Designing a Minibinder for a Buchnera Sulfurtransferase

The binder covered a surface of the Buchnera aphidicola sulfurtransferase formed by a helix and a neighboring strand near the end of the chain. The middle of this surface was largely hydrophobic, with acidic residues at one end of the helix and lysines toward the other.

Target sequence: MDYIIMKYALIVMSSPYNEETSITAYLFAKHVIKMNHKLYSVFFFANGALHTNMKDISTNMSCNLTSKWNKLSIKFGTKLYICINSALKMGLISHKNDQNDFFSKIGLHFKLVGLGVLVKNMQKCDRVLQL

Starting binder, 89 residues: QKIKIATVDVDLSAKNPTETLRKALEAAVKKLDAGANGVLILYMKGGLSEERKKNAEDDPELSPIFRAFISAISKPKNLYITLKVERPN

Here is the predicted structure of the unmutated complex.
């Protein structure tokens, strides 16, 4: 009742190809914001790292989740993080040297991070949702 | 230390999922509020039709579901939440 503004962190482990789970994650994110809470950060781990696969950033249908997450981050300041090890394992990056501005070169507001950033963000947030 | 766990199911394809979910969430959160630490597990099942995927952000049947969930877990209490969404196949 008194807590109108909560800080949320989301952990997304589902692939964008698992549309039921990945769309659900995005819908939670949008409604957290719509209900005047703060969506502080979103962490894309494991298959979730595939949200930045360049092949899926194309003009596919209204369900282009990568573009939707990017727009959400631009508009509301939500931090979008991709696990470095997941990105390497999925072939999204070839070398750690490319990670510094890899996503900015393709217009995406995603950052490659390690697990330490996840722990720090969980400690700063009131709620953590894992999908 | 003992952790209380409450589990809630919602079927997104059901005819009136919001009312059922709201009641189940209120009961689950009350149960967790009795303990010092709690974990809420939400199982969401049922597929999103192609039409719902297109307009999911403003779907008059989906939006109340997400609002009910977020409202129930946005209380002034230490409550750790994990969500589990079942795949349709």
């Amino acid at each position: 009742m008194d807590y109108i503004i909560m800080k949320y962190a989301l952990i997304v482990m589902s692939s964008p190809y698992n549309e039921e789970t990945s769309i659900t994650a995005y819908l939670f994110a949008k409604h957290v914001i719509k209900m005047n809470h703060k969506l502080y950060s979103v962490f894309f781990f494991a298959n979730g790292a595939l949200h930045t696969n360049m092949k899926d950033i194309s003009t596919n249908m209204s369900c282009n989740l990568t573009s939707k997450w990017n727009k959400l981050s631009i508009k509301f300041g939500t931090k979008l993080y991709i696990c470095i090890n997941s990105a390497l394992k999925m072939g999204l990056i070839s070398h750690k040297n490319d990670q510094n501005d890899f996503f900015s070169k393709i217009g995406l507001h995603f950052k490659l991070v390690g697990l330490g950033v996840l722990v720090k963000n969980m400690q700063k947030c009131d709620r953590v949702l894992q999908l | 230390q003992k952790i209380k766990i409450a589990t809630v199911d919602v079927d997104l394809s059901a005819k009136n999922p919001t009312e059922t979910l709201r009641k189940a969430l209120e009961a689950a959160v009350k149960k967790l509020d009795a303990g010092a630490n709690g974990v809420l597990i939400l199982y969401m099942k049922g597929g999103l039709s192609e039409e719902r995927k297109k307009n999911a952000e403003d779907d008059p049947e989906l939006s109340p579901i997400f609002r009910a969930f977020i409202s129930a877990i946005s209380k002034p209490k230490n409550l750790y939440i994990t969500l589990k969404v079942e795949r349709p196949n």

At the start, the binder's third helix laid F66, F69 and I70 against target F28, its third strand met target L129 to L131, and its second helix and the following loop reached charged residues at the rim. Every structure and binding outcome described here was computed, and none was measured. Each mutant was made from, and compared with, the best design so far, called the baseline.

1. The first mutant was D33→Q + F69→Q + Y80→R. Binder D33 had no steady target contact, F69 rested on target F28, and binder Y80 grazed target M122 and V128. The combination was predicted to weaken binding greatly and was dropped. The mutant could not be placed reliably on the target, so no new contacts could be read. A polar glutamine facing the hydrophobic center was a plausible cause, but the changes were not separated.

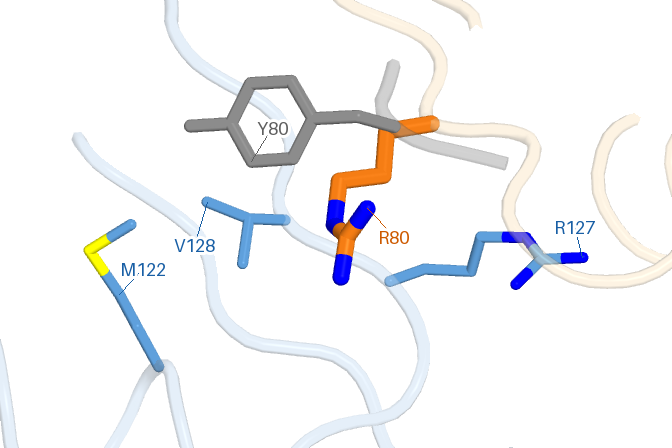
Y80→R near target M122, R127 and V128, with the mutant laid onto the earlier pose, the old side chain gray, the new one orange and target residues blue. These views use one predicted model apiece and draw its polar contacts as dashes; the text goes by what most predictions agree on, which may be fewer bonds.

2. K75→I + P76→L altered the end of the binder's third helix. The K75 backbone had hydrogen-bonded to target R127, while P76 had no steady partner. The calculation disfavored the pair. Binder L76 took over the backbone bond, I75 scarcely reached the target, and S74 lost its hydrogen bonds to target Y8 and H37. The changes may have disturbed the turn leaving the helix.

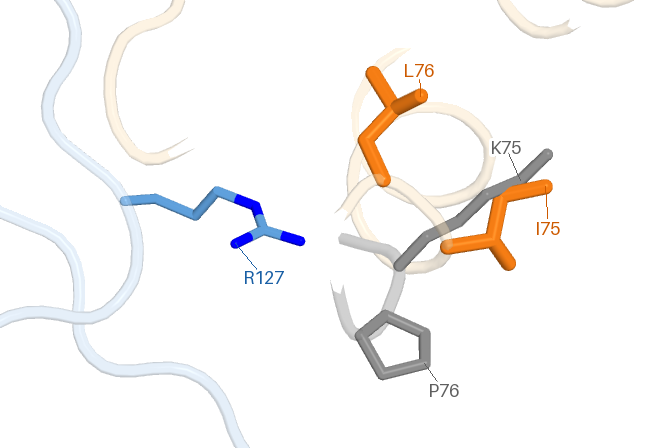
K75→I + P76→L beside target R127, with the old binder laid onto the new pose.

3. In E57→P + I81→L, the loop glutamate had packed against and hydrogen-bonded to target Y26, with a salt bridge to K68 and a backbone bond to K34. Binder I81 had touched target L129. This mutant was predicted to weaken binding. P57 lay against target L27 and K30, and L81 against target R127. Losing the glutamate's polar contacts probably cost something, although the strand change could also have contributed.

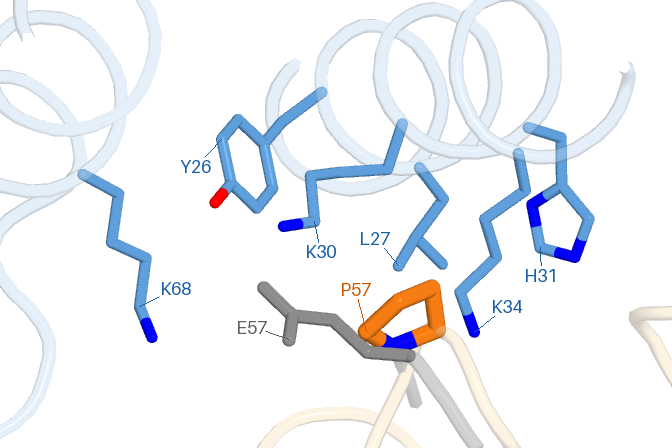
E57→P among target Y26, L27, K30, K34 and K68.

4. E57→Y changed only that glutamate, the partner of target Y26, K34 and K68. It was predicted to be harmful. The tyrosine touched target I23, Y26, L65 and K68 and made a backbone bond to K30, but the salt bridge was gone. Near these lysines, broader packing apparently could not replace a negative charge.

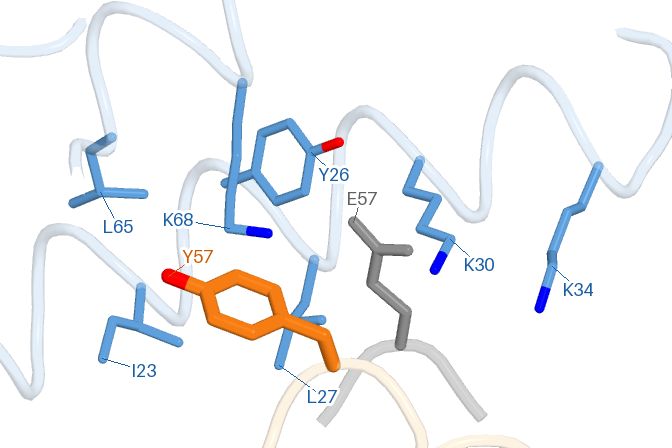
E57→Y with target I23, Y26, K30, L65 and K68.

5. K54→R replaced a lysine in the binder's second helix that had no lasting target contact. The change was predicted to be harmless but brought no clear gain, and the baseline stayed. The arginine only brushed target S62, so exchanging one positive side chain for another here presumably mattered little.

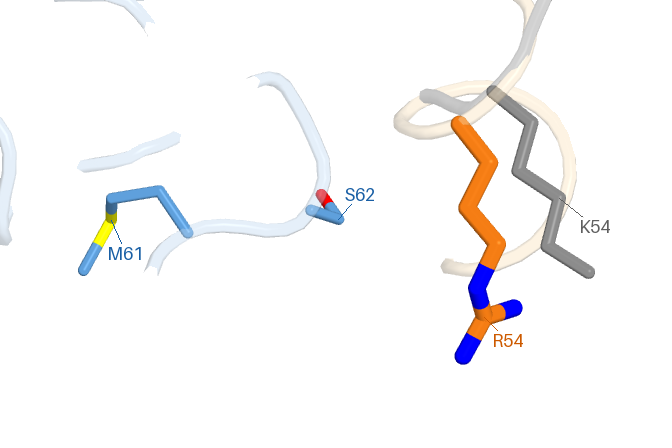
K54→R near target M61 and S62.

6. R67→E + F69→L changed the third helix, where R67 had leaned on target M35 and F69 on target F28. The pair was predicted to strengthen binding and became the baseline. E67 kept the M35 contact and added a salt bridge to target K34, while L69 still covered F28. Reversing the charge beside a lysine was a likely benefit, though the leucine's share was not isolated.

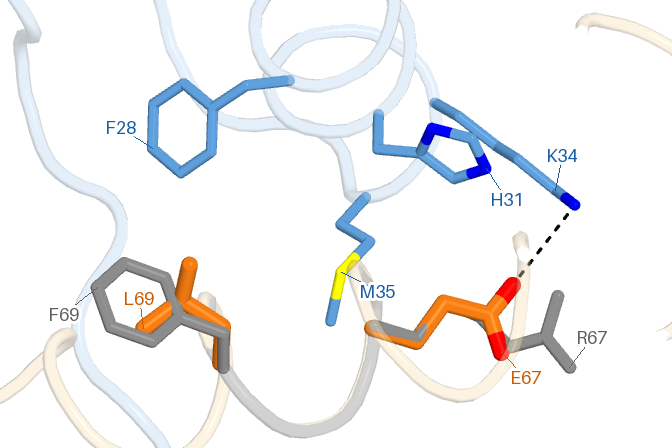
R67→E + F69→L facing target F28, H31, K34 and M35.

7. Next came G47→S + F66→Y + T82→I. Binder G47 and T82 had lightly touched target E20 and Q130, respectively, and F66 had nestled among target T24, L27, F28 and H31. The calculation favored this mutant, and all three changes were carried forward. S47 hydrogen-bonded to target E20, Y66 stayed against target L27, F28 and H31, and I82 remained marginal. A new polar bond with aromatic packing largely preserved might explain the gain, but no single change could be credited.

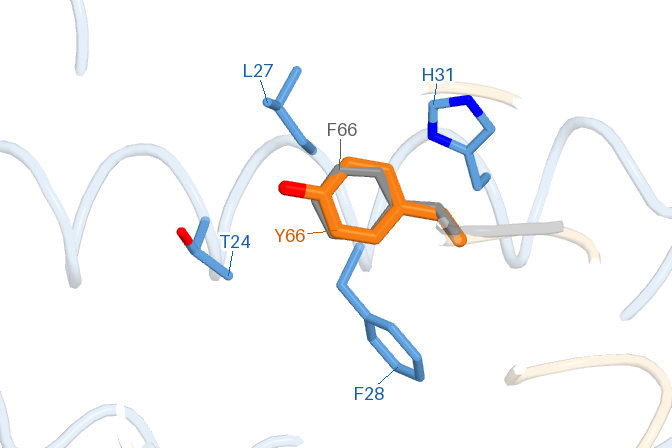
F66→Y against target T24, L27, F28 and H31.

8. I73→Q replaced a third-helix isoleucine that had contacted target Y8 and made a backbone bond to target R127. Binding was predicted to weaken. The glutamine held no steady contact, and neighboring S74 and K75 lost their bonds to target H37 and R127, respectively. A nonpolar side chain at this position seemed to help seat the end of the helix.

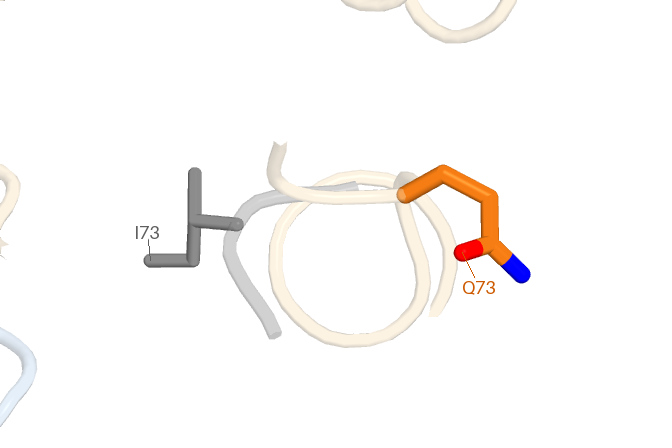
I73→Q, with the old binder laid onto the new pose and no target residue close enough to draw.

9. K53→R + S74→F + L79→F spanned the interface. Binder K53 had formed a salt bridge with target E19 and touched I23, binder S74 had met target Y3 and hydrogen-bonded to H37, and binder L79 had rested on target R127. The set was predicted to be harmful. R53 added a salt bridge to target E20 and F79 a backbone bond to target V128, but F74 only grazed target M6, and binder I73 lost its contacts. A bulky ring in place of the small serine may have outweighed the gains.

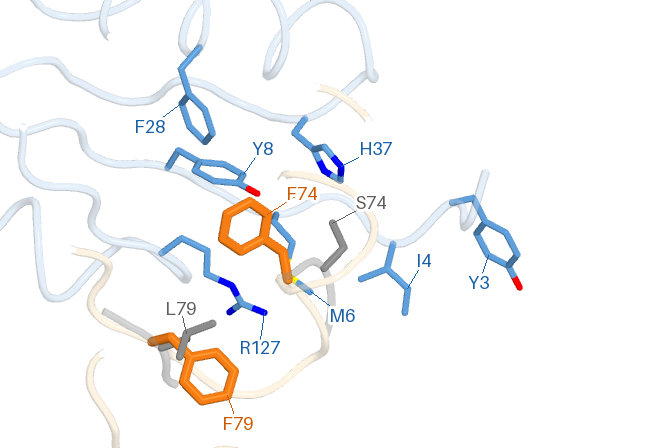
S74→F + L79→F with target Y3, M6, Y8, H37 and R127.

10. Y80→R was made alone. In the baseline, this loop tyrosine lay against target V128 and Q130 and hydrogen-bonded to the latter. The change was predicted to be helpful and was kept. The arginine bonded to the backbone of target M122, and binder E57 gained a salt bridge to target K30, although the bond from binder S47 to target E20 lapsed. Arginine's long reach and hydrogen-bond donors probably suited a backbone carbonyl. This suggested that D33→Q or F69→Q had caused the loss in mutant 1, although the baseline had since changed.

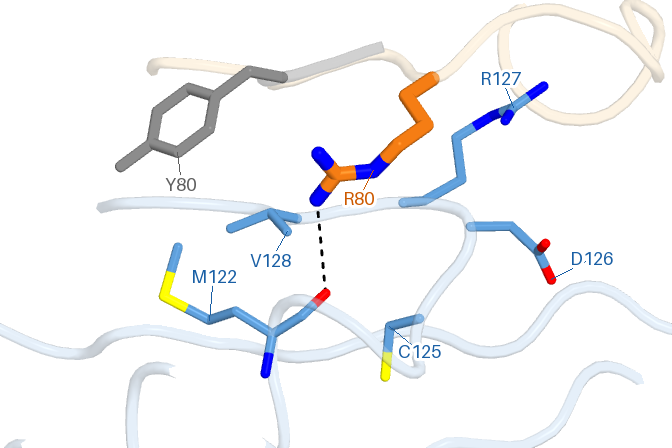
Y80→R near target M122 and C125 to V128, with the old binder laid onto the new pose.

11. S63→Q + I73→M + R87→K altered three contacting residues. Binder S63 had hydrogen-bonded to target H31, and I73 had met target Y8 and R127. Binder R87 had touched target T21, with a salt bridge to E20 and a hydrogen bond to T24. The mutant was disfavored by the calculation. M73 preserved the isoleucine's contacts, but Q63 only skimmed target H31 and K34, and K87 kept just the salt bridge. The lost hydrogen bonds offered the likelier explanation, since even chemically similar side chains differ in reach and geometry.

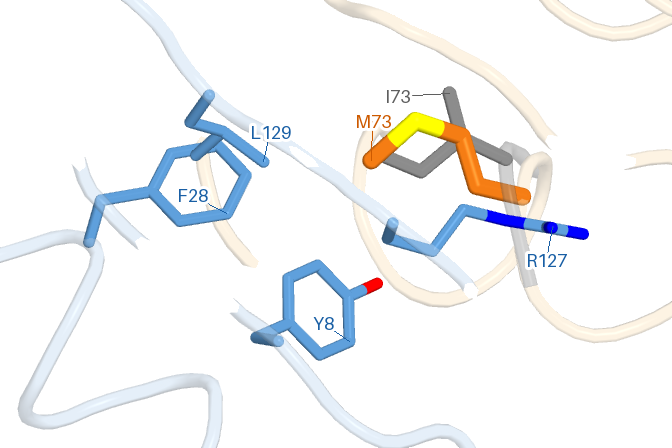
I73→M with target Y8, F28, R127 and L129.

12. E57→W + L83→F introduced two aromatic side chains. E57 had bonded to target Y26 and paired with target K30 and K68, while L83 had packed against target F28 and L129 and made backbone bonds to V128 and Q130. Together they were predicted to weaken binding. W57 spread over a patch including target I23, Y26, M61 and L65 but formed no salt bridges, and F83 lost target F28 and V128. As with tyrosine, added surface at position 57 seemed a poor trade for charge, though the strand may also have suffered.

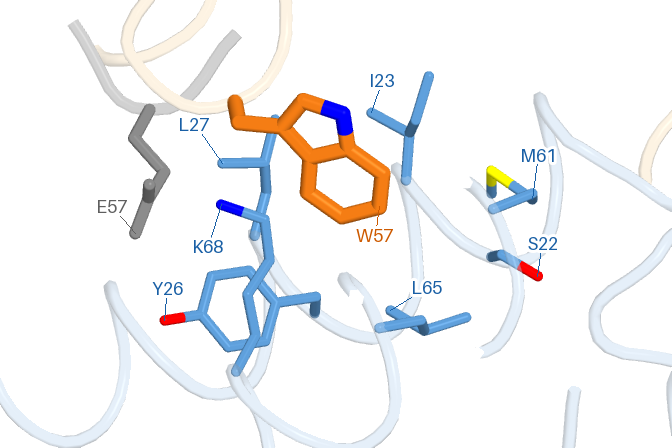
W57 of the E57→W change among target I23, Y26, M61, L65 and K68.

13. S74→P replaced the serine that hydrogen-bonded to target Y8 and H37. The calculation strongly disfavored it. The binder shifted on the target, P74 made only a backbone bond to target R127, and binder I73 left target Y8. Proline has no hydroxyl and interrupts helical hydrogen bonding, so it probably both removed an anchor and distorted the helix end.

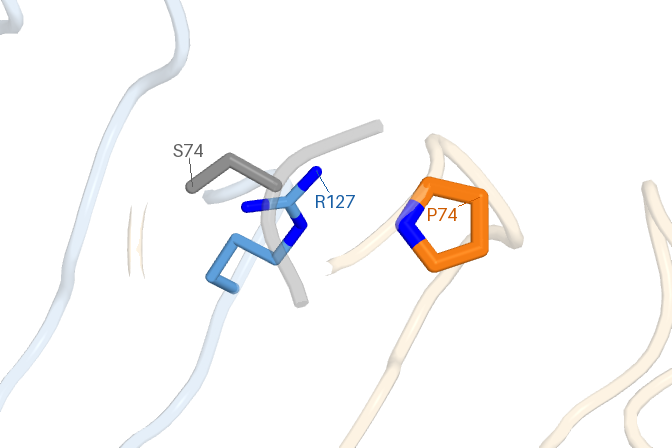
S74→P beside target R127, with the old binder laid onto the new pose.

14. I81→S + L83→M changed the binder's third strand. I81 had lain against target R127 and L83 against target F28 and L129, with their backbones pairing along the target strand. The changes were predicted to be harmful. S81 barely reached target V128, and M83 kept target L129 and Q130 but lost F28 and V128. Isoleucine favors strand geometry more than serine does, so looser pairing and poorer packing were both plausible causes.

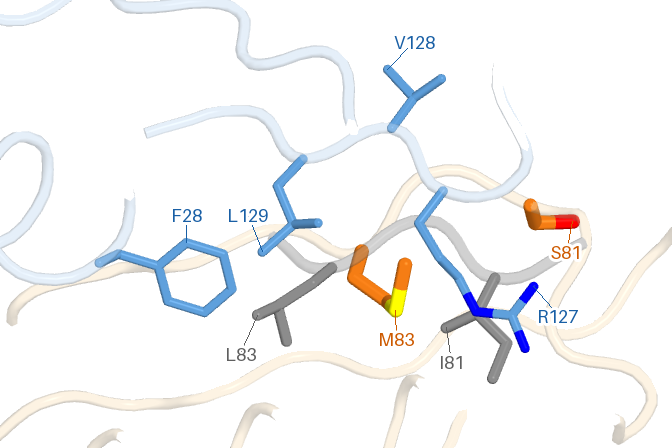
I81→S + L83→M along target R127, V128 and L129, near target F28.

15. P76→V replaced the loop proline whose backbone bonded to target R127. The calculation disfavored the change. Valine retained that bond, but binder K77, I81 and L83 lost their packing against target I4, R127 and F28, respectively. The rigid proline may have positioned the loop and the strand beyond it.

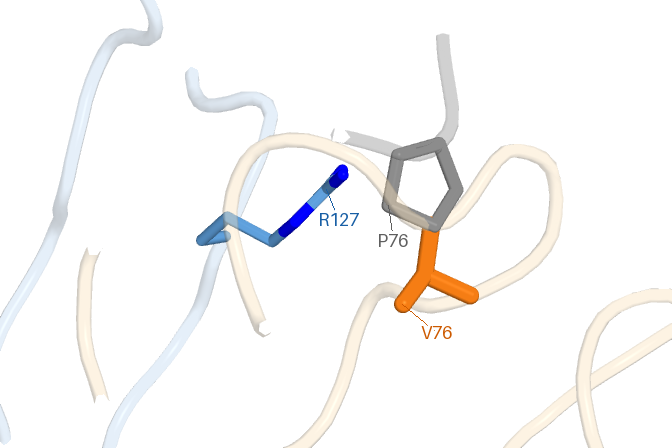
P76→V beside target R127.

16. In K54→Q + R87→M, binder K54 had no steady contact, whereas R87 had engaged target E20, T21 and T24. Weaker binding was predicted. Q54 only brushed target S62 and K68. M87 touched the same residues as the arginine but without its salt bridge or hydrogen bond. Since position 54 had tolerated an earlier change and made little contact, the loss at 87 seemed the more likely cause.

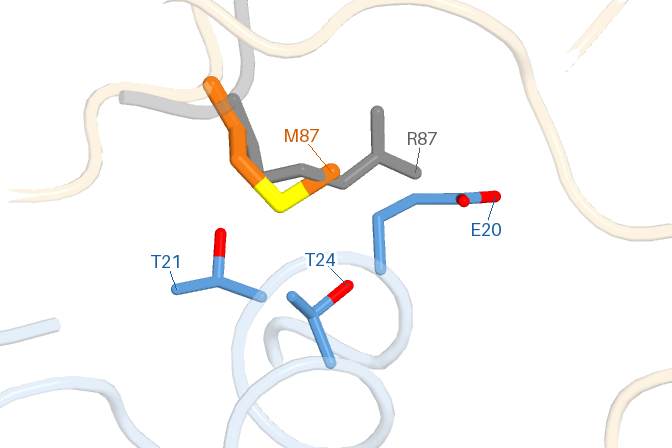
R87→M with target E20, T21 and T24.

17. P76→W put a large aromatic residue in place of the proline that made a backbone bond to target R127. It was predicted to be harmful. The bond again survived, but binder L83 and V85 both lost contact with target F28. Leucine, valine and tryptophan had now each appeared here in a disfavored mutant, suggesting that proline's backbone constraint mattered more than side-chain size.

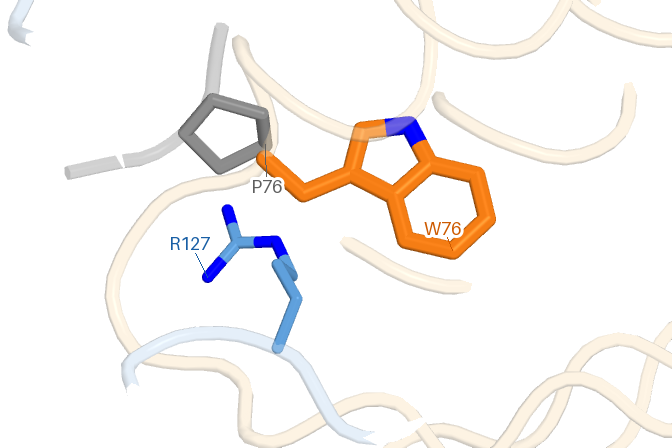
P76→W beside target R127.

The best design overall was mutant 10, which carried G47→S + F66→Y + R67→E + F69→L + Y80→R + T82→I. The calculation favored it by a large margin over the start, and its interface was predicted with confidence.

Final binder: QKIKIATVDVDLSAKNPTETLRKALEAAVKKLDAGANGVLILYMKGSLSEERKKNAEDDPELSPIYEALISAISKPKNLRIILKVERPN

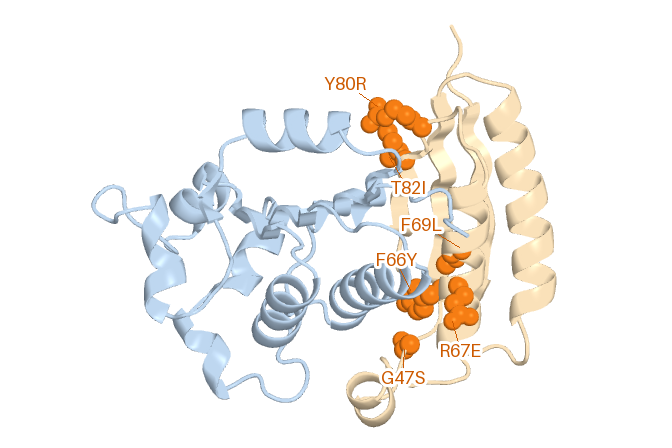
The final complex, with the target pale blue, the binder pale orange and the side chains that differ from the start shown as orange spheres.

The predictions favored a binder that covered target F28 and its neighbors with hydrophobic groups: an aromatic ring at binder position 66 and aliphatic side chains at 69, 70, 83 and 85, with nonpolar I73 against target Y8. Binder residues 81 to 85 paired as a strand with target V128 and Q130. Between helix and strand, the preferred residues were a small hydrogen-bonding serine at 74, proline at 76, and arginine at 80 reaching the backbone of target M122.

At the rim, the predictions favored complementary charge, with binder E57 and E67 facing target K30, K68 and K34, and binder K53 and R87 facing the acidic patch of target E19 and E20. They argued against trading the charge at 57 for bulk, making 73 polar, or replacing S74 or P76. Less directly, because other changes came with them, they also argued against glutamine at 69 and substitutions at 81, 83 or 87.